Designing a small binder for a Bacteroidales acyl-CoA thioester hydrolase

A tryptophan in a loop is the landmark of this site, which also takes in a neighbouring helix and the edge of a β-sheet. The target is a YbgC/YbaW family acyl-CoA thioester hydrolase from Bacteroidales. Every structure and binding outcome here comes from computation, and none is measured.

Target: MKELEDVCCVQVRFSEIDSMRRVWHGTYLTYFEDGRESFGRHYPGIGYADMQRAGIYAPVYEVKVRYYAPLFINDKVEIHTHYVYKLGARLDYTYQVYRDSDHTLCAEGSTIQLFIDPQGNLMTELPAYYQAWQQKYLMLDE

Starting 72-residue binder: GALPLEKEVIVEFDGLRITIRRYREDGRPELVITFRMADDSLPMPDPLRKPKTDPEFRRRFAEAIDAALAEN

Modelled complex:
């Protein structure tokens, strides 16, 4: 199975820091979102626009985050995003967040998204657009 | 192996339920955060999509994360 990954860089913003000039812990989840958006540009077909066309949305059900080192106001952030194949109607990613200046791993984590159909119900079958995306990029044997 | 649960913080407001569970691996905290509507009959929420537009959610979420990371 082909490994699908993306790297993007962002700048720490004033709105993202606390009074101690450190990035508050919840901001790392928005870095994960930035990573997913960049990943979707790298591997088109599973982004927000594709979901809208299908009448489906994919909320984040679960986030894991592990903190190693702080980020500060003047730091640049390098976000690595990896698609994780799982059987079923779920969309899994893992992340590493680095401070660009010295390559320190600041955080890592994962997200799980589930799919909600136009009737508002949790989907148990793979959405067609996501299946098409998997076929294009993963070359699955099963 | 399996990590023991150290702490759990549950916050409910405006029908949203946020559960934050803290684990620790090699001295480092790990948070596992789940989101759902308190009323199971309602559609699954997407509150991370809205933190940029709802200051009250952001404040409550920040407080919950800080509480989960506090050592006591």
């Amino acid at each position: 199975m082909k490994e699908l990954e993306d790297v993007c860089c962002v700048q720490v913003r004033f709105s993202e820091i606390d009074s101690m000039r450190r990035v508050w812990h919840g901001t790392y989840l928005t870095y994960f979102e930035d990573g997913r958006e960049s990943f979707g540009r790298h591997y088109p077909g599973i982004g927000y626009a594709d979901m809208q066309r299908a009448g489906i949305y994919a909320p984040v059900y679960e986030v894991k985050v592990r903190y190693y080192a702080p980020l500060f106001i003047n730091d640049k952030v390098e976000i690595h995003t990896h698609y994780v194949y799982k059987l079923g109607a779920r969309l899994d990613y893992t992340y590493q967040v680095y401070r660009d200046s010295d390559h320190t791993l600041c955080a890592e984590g994962s997200t799980i998204q589930l799919f909600i159909d136009p009737q508002g119900n949790l989907m148990t079958e793979l959405p067609a657009y996501y299946q098409a995306w998997q076929q294009k990029y993963l070359m699955l044997d099963e | 192996g399996a990590l023991p649960l150290e702490k759990e913080v549950i916050v409910e407001f405006d029908g949203l339920r946020i559960t934050i569970r803290r684990y620790r691996e090699d001295g480092r905290p790990e948070l596992v955060i789940t989101f759902r509507m308190a009323d199971d009959s309602l559609p699954m929420p997407d509150p991370l999509r809205k933190p940029k537009t709802d200051p009250e959610f952001r404040r409550r979420f920040a407080e919950a994360i800080d509480a989960a990371l506090a050592e006591n």

The binder's third strand pairs, backbone to backbone, with target residues 61 to 67. Its first helix meets the target's Leu29 and Glu33, and its second covers the target's Trp24 and His25. All swaps are in the binder and are made on the running best, initially this starting design.

The first design swaps leucine 31 to glutamine in the pairing strand and alanine 62 to glycine in the second helix. It may well bind far less tightly than the running best, by prediction. Leu31 pairs with the target's Val65 and rests against Tyr67; in a shifted pose, Gln31 pairs with Tyr67 instead. Gly62, lacking alanine's methyl group, hardly reaches the target's Trp24. Either loss of nonpolar contact could matter.

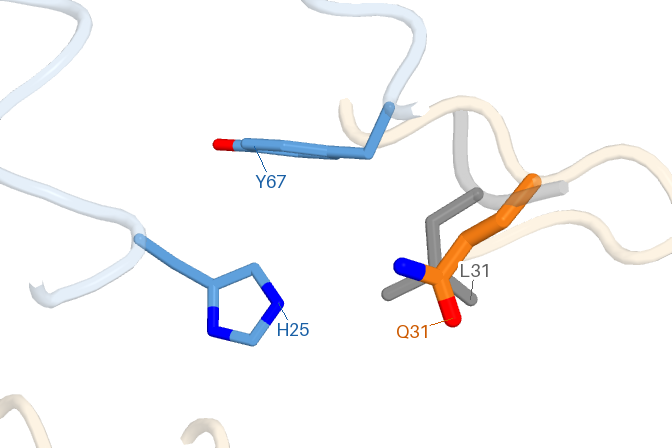
Leucine 31 to glutamine beside target His25 and Tyr67, with the old side chain gray, the new one orange and target residues blue. In every panel, a dashed line is a polar contact in that particular model; the description keeps to bonds found in a majority of the models.

Next come glutamate 25 to asparagine, in the second strand, and isoleucine 33 to tryptophan, in the pairing strand. Predicted affinity is far lower. Glu25 normally forms a salt bridge with the target's Arg66, and Ile33 pairs with Val63. The variant has no reliable pose, so lost charge and excess bulk are only guesses at a cause.

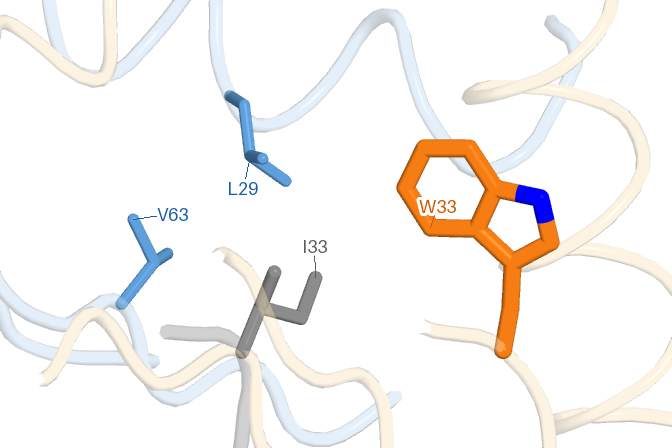
Isoleucine 33 to tryptophan near target Leu29 and Val63, overlaid on the earlier pose.

With methionine 44 to proline, in the loop after the pairing strand, and alanine 62 to serine, predicted binding parallels the running best. Pro44 keeps the backbone hydrogen bond to the target's Tyr57, while binder Pro43 takes over the contact with Pro59. Ser62 stays against the target's Trp24 and adds a hydrogen bond, without evident benefit.

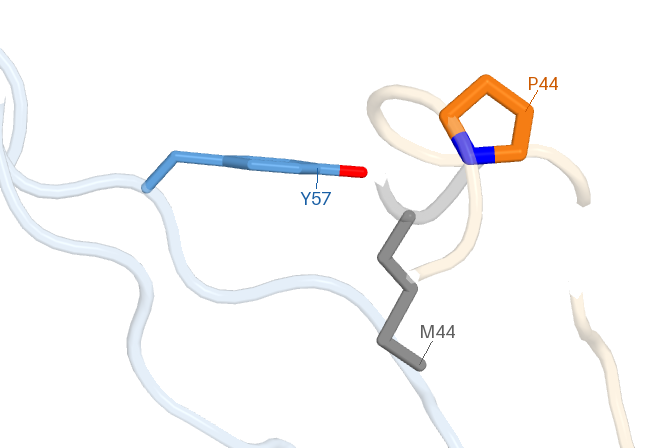
Methionine 44 to proline beside target Tyr57.

Swapping alanine 62 to aspartate and isoleucine 65 to proline, both in the second helix, is expected to weaken binding greatly. The original residues lie by the target's Trp24, with Ile65 only brushing it. No dependable pose emerges. Proline cannot donate a helical backbone hydrogen bond, so a disrupted helix is plausible.

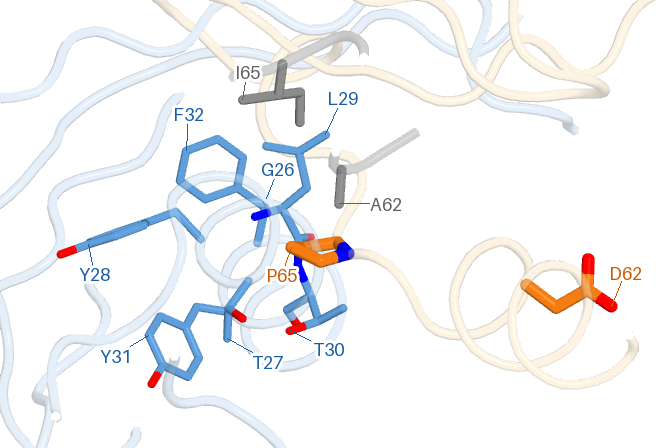
Isoleucine 65 to proline and alanine 62 to aspartate near target residues Gly26 to Phe32, overlaid on the earlier pose.

Glutamate 30 to arginine in the pairing strand, with proline 43 to tyrosine in the loop, gives similar predicted affinity. Glu30's salt bridge to the target's Arg66 goes, Arg30 reaches Tyr68, and the strand slides two residues along the target. Tyr43, like the proline, makes only glancing contact. The new pairing apparently compensates.

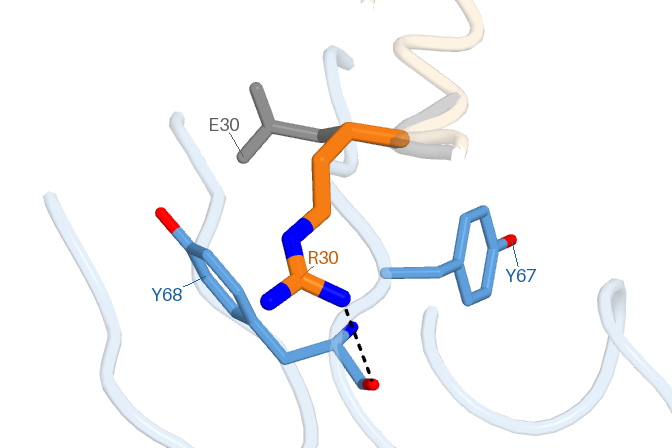
Glutamate 30 to arginine beside target Tyr67 and Tyr68.

With proline 45 to phenylalanine in the loop and leucine 48 to valine in the first helix, predicted binding outperforms the running best. Phe45 only grazes the target's Pro59, as proline does, and the smaller Val48 keeps Val60 but loses Leu29. The gain may be indirect, since binder Leu42 now nestles against the target's Tyr61, Leu114 and Ile116. Both swaps are carried forward.

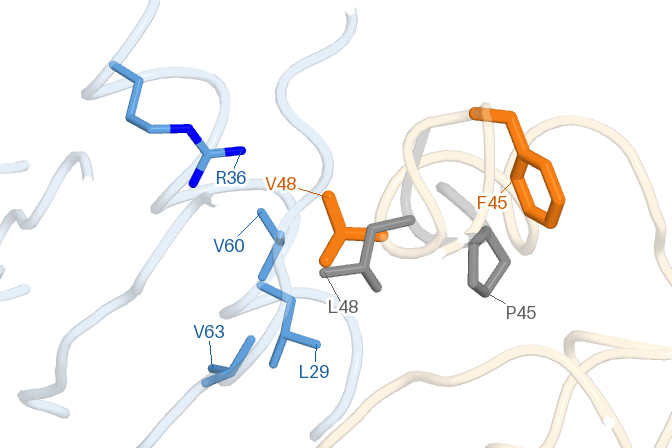
Leucine 48 to valine and proline 45 to phenylalanine with target Leu29, Arg36, Val60 and Val63.

Leucine 31 to threonine, with proline 47 to phenylalanine in the first helix, is predicted to bind far less tightly. Thr31 still pairs with the target's Val65 but trades leucine's contact with Tyr67 for one with Val65. Phe47 loses proline's light touch on the target's Pro59 and Val60. As with glutamine, a polar residue may suit position 31 poorly, though neither is tested alone.

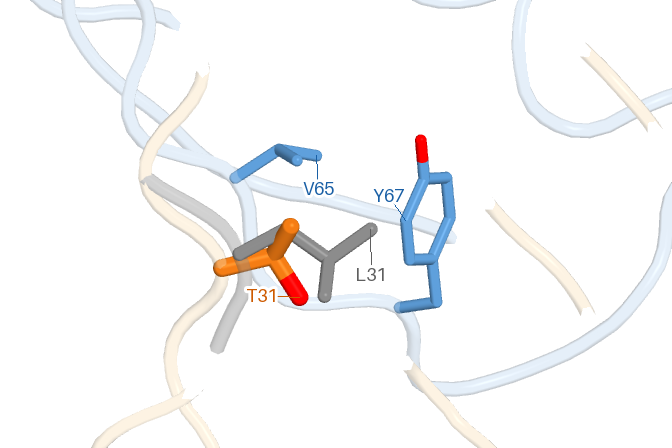
Leucine 31 to threonine beside target Val65 and Tyr67.

For isoleucine 33 to leucine and phenylalanine 35 to tyrosine, predicted affinity is far lower. The original residues pair with the target's Val63 and Tyr61, and Phe35 also leans on Val60. No trustworthy pose remains to explain this, but the middle of the strand may be sensitive even to altered branching or an added hydroxyl.

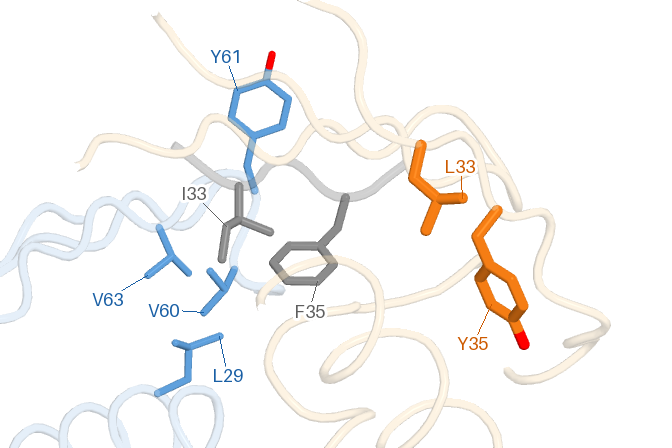
Phenylalanine 35 to tyrosine and isoleucine 33 to leucine near target Leu29, Val60, Tyr61 and Val63, overlaid on the earlier pose.

Combining methionine 44 to proline with arginine 49 to glutamate, in the first helix, gives predicted binding that underperforms the running best. Pro44 gives up most of methionine's contact with the target's Tyr57, Ile116 and Gly120. Arg49 forms salt bridges with the target's Glu33 and Glu37, whereas Glu49 faces them with like charge. Repulsion is the likelier cause, as Pro44 is tolerated earlier.

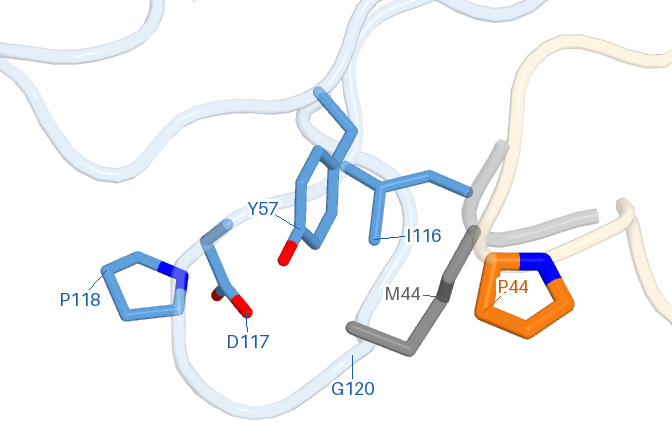
Methionine 44 to proline near target Tyr57, Ile116 and Gly120.

Methionine 44 to glutamine with alanine 62 to glutamate may well bind as tightly as the running best, in the model. Gln44 only skims methionine's partners. Glu62 stays on the target's Trp24 and hydrogen bonds to the Gly26 backbone, perhaps offsetting its closeness to the negatively charged Asp18.

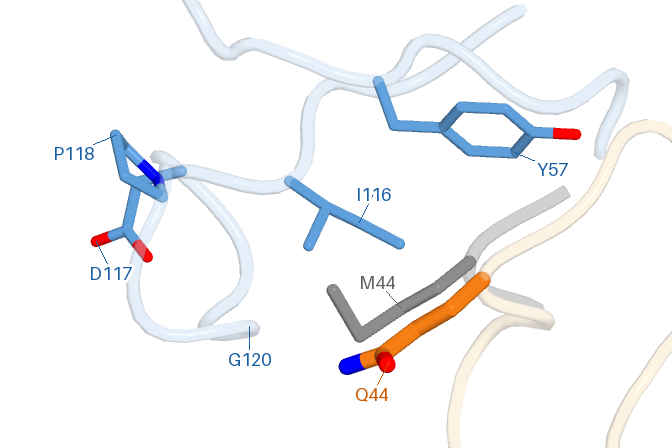
Methionine 44 to glutamine near target Tyr57, Ile116 and Gly120.

Alanine 62 to threonine and leucine 69 to isoleucine, both in the second helix, leave predicted affinity similar. Thr62 still meets the target's Trp24, and Ile69 keeps leucine's contacts with His25 and Tyr67. These rings seem to accept modest changes in shape.

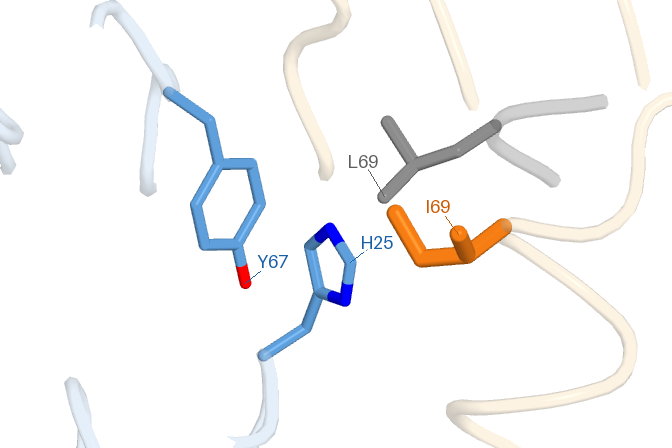
Leucine 69 to isoleucine beside target His25 and Tyr67.

With glutamate 30 to glutamine and proline 51 to isoleucine, in the first helix, predicted binding surpasses the running best. Gln30 lies against the target's Arg66 as glutamate does, but without a charge. Position 51 moves from the target's Trp24 to Thr30, and binder Lys52 gains a salt bridge to Asp34. The helix may sit better without proline, though the credit cannot be divided. Both swaps are kept.

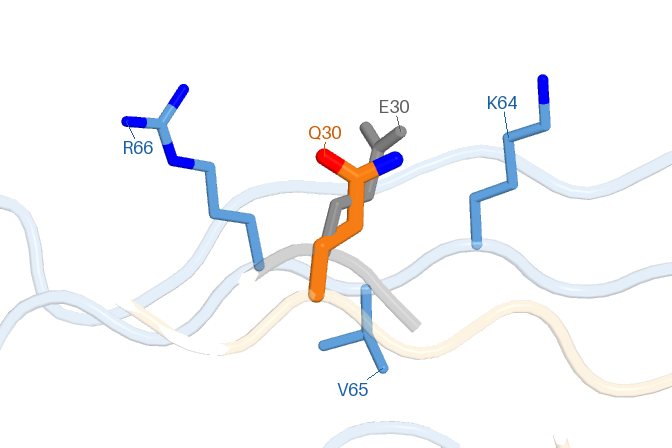
Glutamate 30 to glutamine beside target Lys64, Val65 and Arg66.

Methionine 44 to glutamine, now with phenylalanine 57 to tyrosine in the second helix, is expected to bind far less tightly. Gln44 loses methionine's hold on the target's Tyr57 and Gly120, and binder Leu31 slips from target Val65 to Tyr67. Neither ring at binder position 57 steadily touches the target, and Gln44 is tolerated earlier, so the contacts leave the size of this drop unexplained.

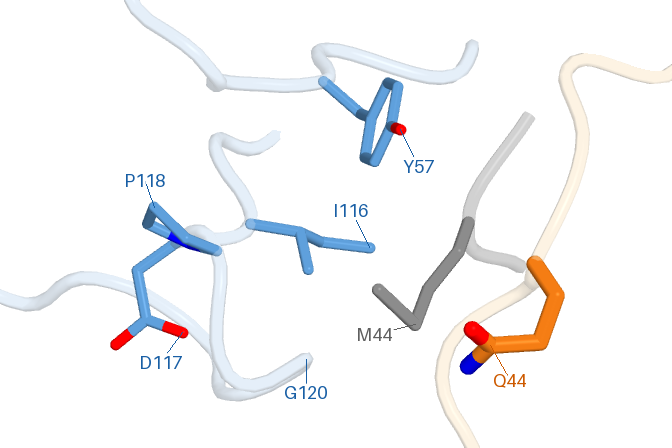
Methionine 44 to glutamine near target Tyr57, Ile116 and Pro118.

For methionine 37 to leucine, in the pairing strand, and phenylalanine 45 to proline, predicted affinity is similar. Position 37 has no lasting target contact either way, and Pro45 loses only faint contact with the target's Tyr57 and Pro59. The phenyl ring seems dispensable at this stage.

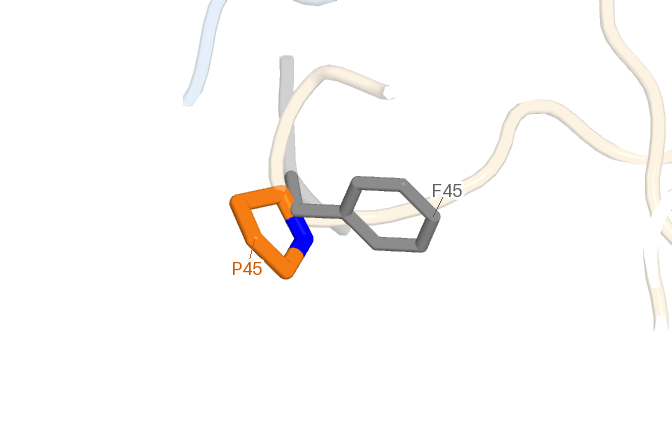
Phenylalanine 45 to proline, with no target residue close enough to draw.

With glutamine 30 to tyrosine and isoleucine 65 to glutamate, predicted binding outperforms the running best. Tyr30 keeps the contact with the target's Arg66, and aromatic rings generally sit well against arginine. Where Ile65 only brushes the target, Glu65 lies against His25 and Tyr67 and hydrogen bonds to the latter. Both swaps go forward.

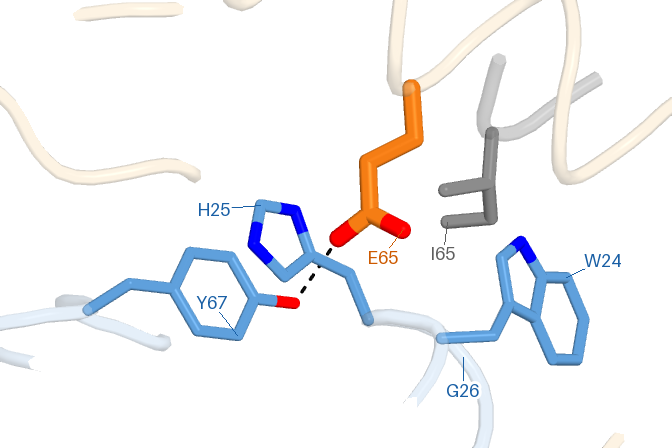
Isoleucine 65 to glutamate beside target Trp24, His25, Gly26 and Tyr67.

Phenylalanine 45 to proline with glutamate 65 to isoleucine is predicted to bind less tightly. Pro45 loses a backbone hydrogen bond to the target's Tyr57, though binder Met44 picks one up. Ile65 keeps the target's His25 but loses Tyr67. Since Pro45 is tolerated earlier, this points toward Glu65 as useful, without isolating it.

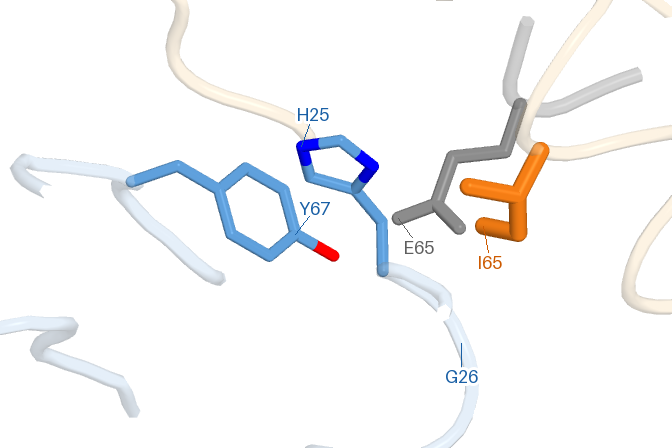
Glutamate 65 to isoleucine beside target His25, Gly26 and Tyr67.

Arginine 28 to glutamate and tyrosine 30 to glutamate, both in the pairing strand, give lower predicted affinity. Glu28 loses arginine's contact with the target's Tyr68. Glu30 forms a salt bridge with Arg66, but binder Glu25 loses its own and the strand slides. The extra negative charge seems only to exchange one bridge for another.

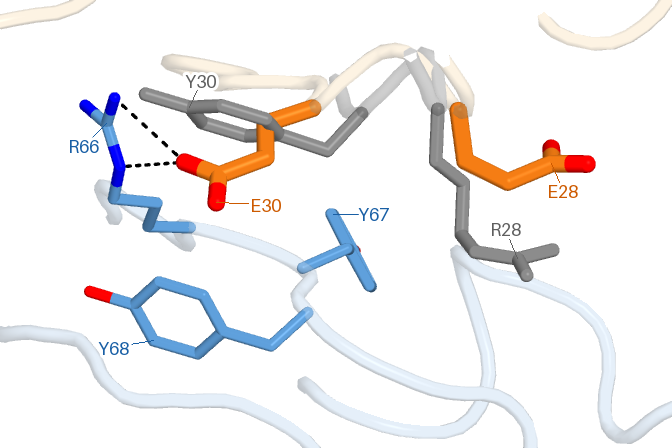
Tyrosine 30 to glutamate and arginine 28 to glutamate near target Arg66, Tyr67 and Tyr68.

The overall best carries Tyr30, Phe45, Val48, Ile51 and Glu65. It has a confidently modelled interface and is predicted to bind far better than the start.

Final binder: GALPLEKEVIVEFDGLRITIRRYREDGRPYLVITFRMADDSLPMFDPVRKIKTDPEFRRRFAEAEDAALAEN

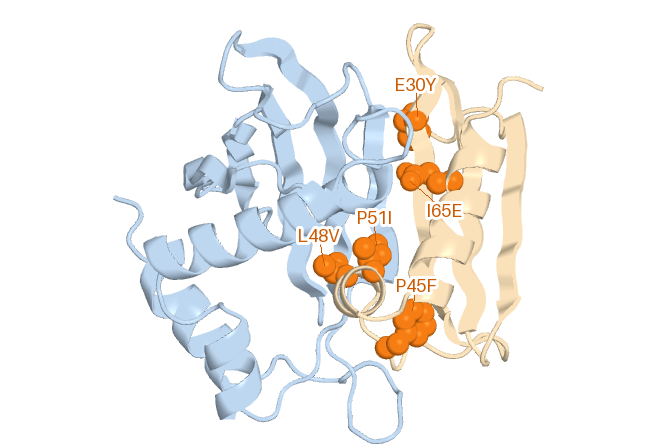
The final complex, with the target pale blue, the binder pale orange and side chains that differ from the start as orange spheres.

The predictions favor a strand that pairs with the target's Tyr61, Val63 and Val65 through binder Leu31, Ile33 and Phe35. Around the target's Arg66 and Tyr68, they favor binder Glu25, Arg28 and an uncharged residue such as tyrosine at 30. Nonpolar binder residues at 42, 48, 51 and 61 cover the target's Ile116, Leu29 and Trp24, while positive charge at binder 49 and 52 suits the acidic patch around Glu33. Binder Glu65 supplies a hydrogen bond to the target's Tyr67, and position 62 accepts alanine, serine, threonine or glutamate.

Since the swaps all come in pairs, the cautions are inferences: avoid polar residues at binder 31, reshaping 33 and 35, acids at 28 or 49, and proline within the second helix.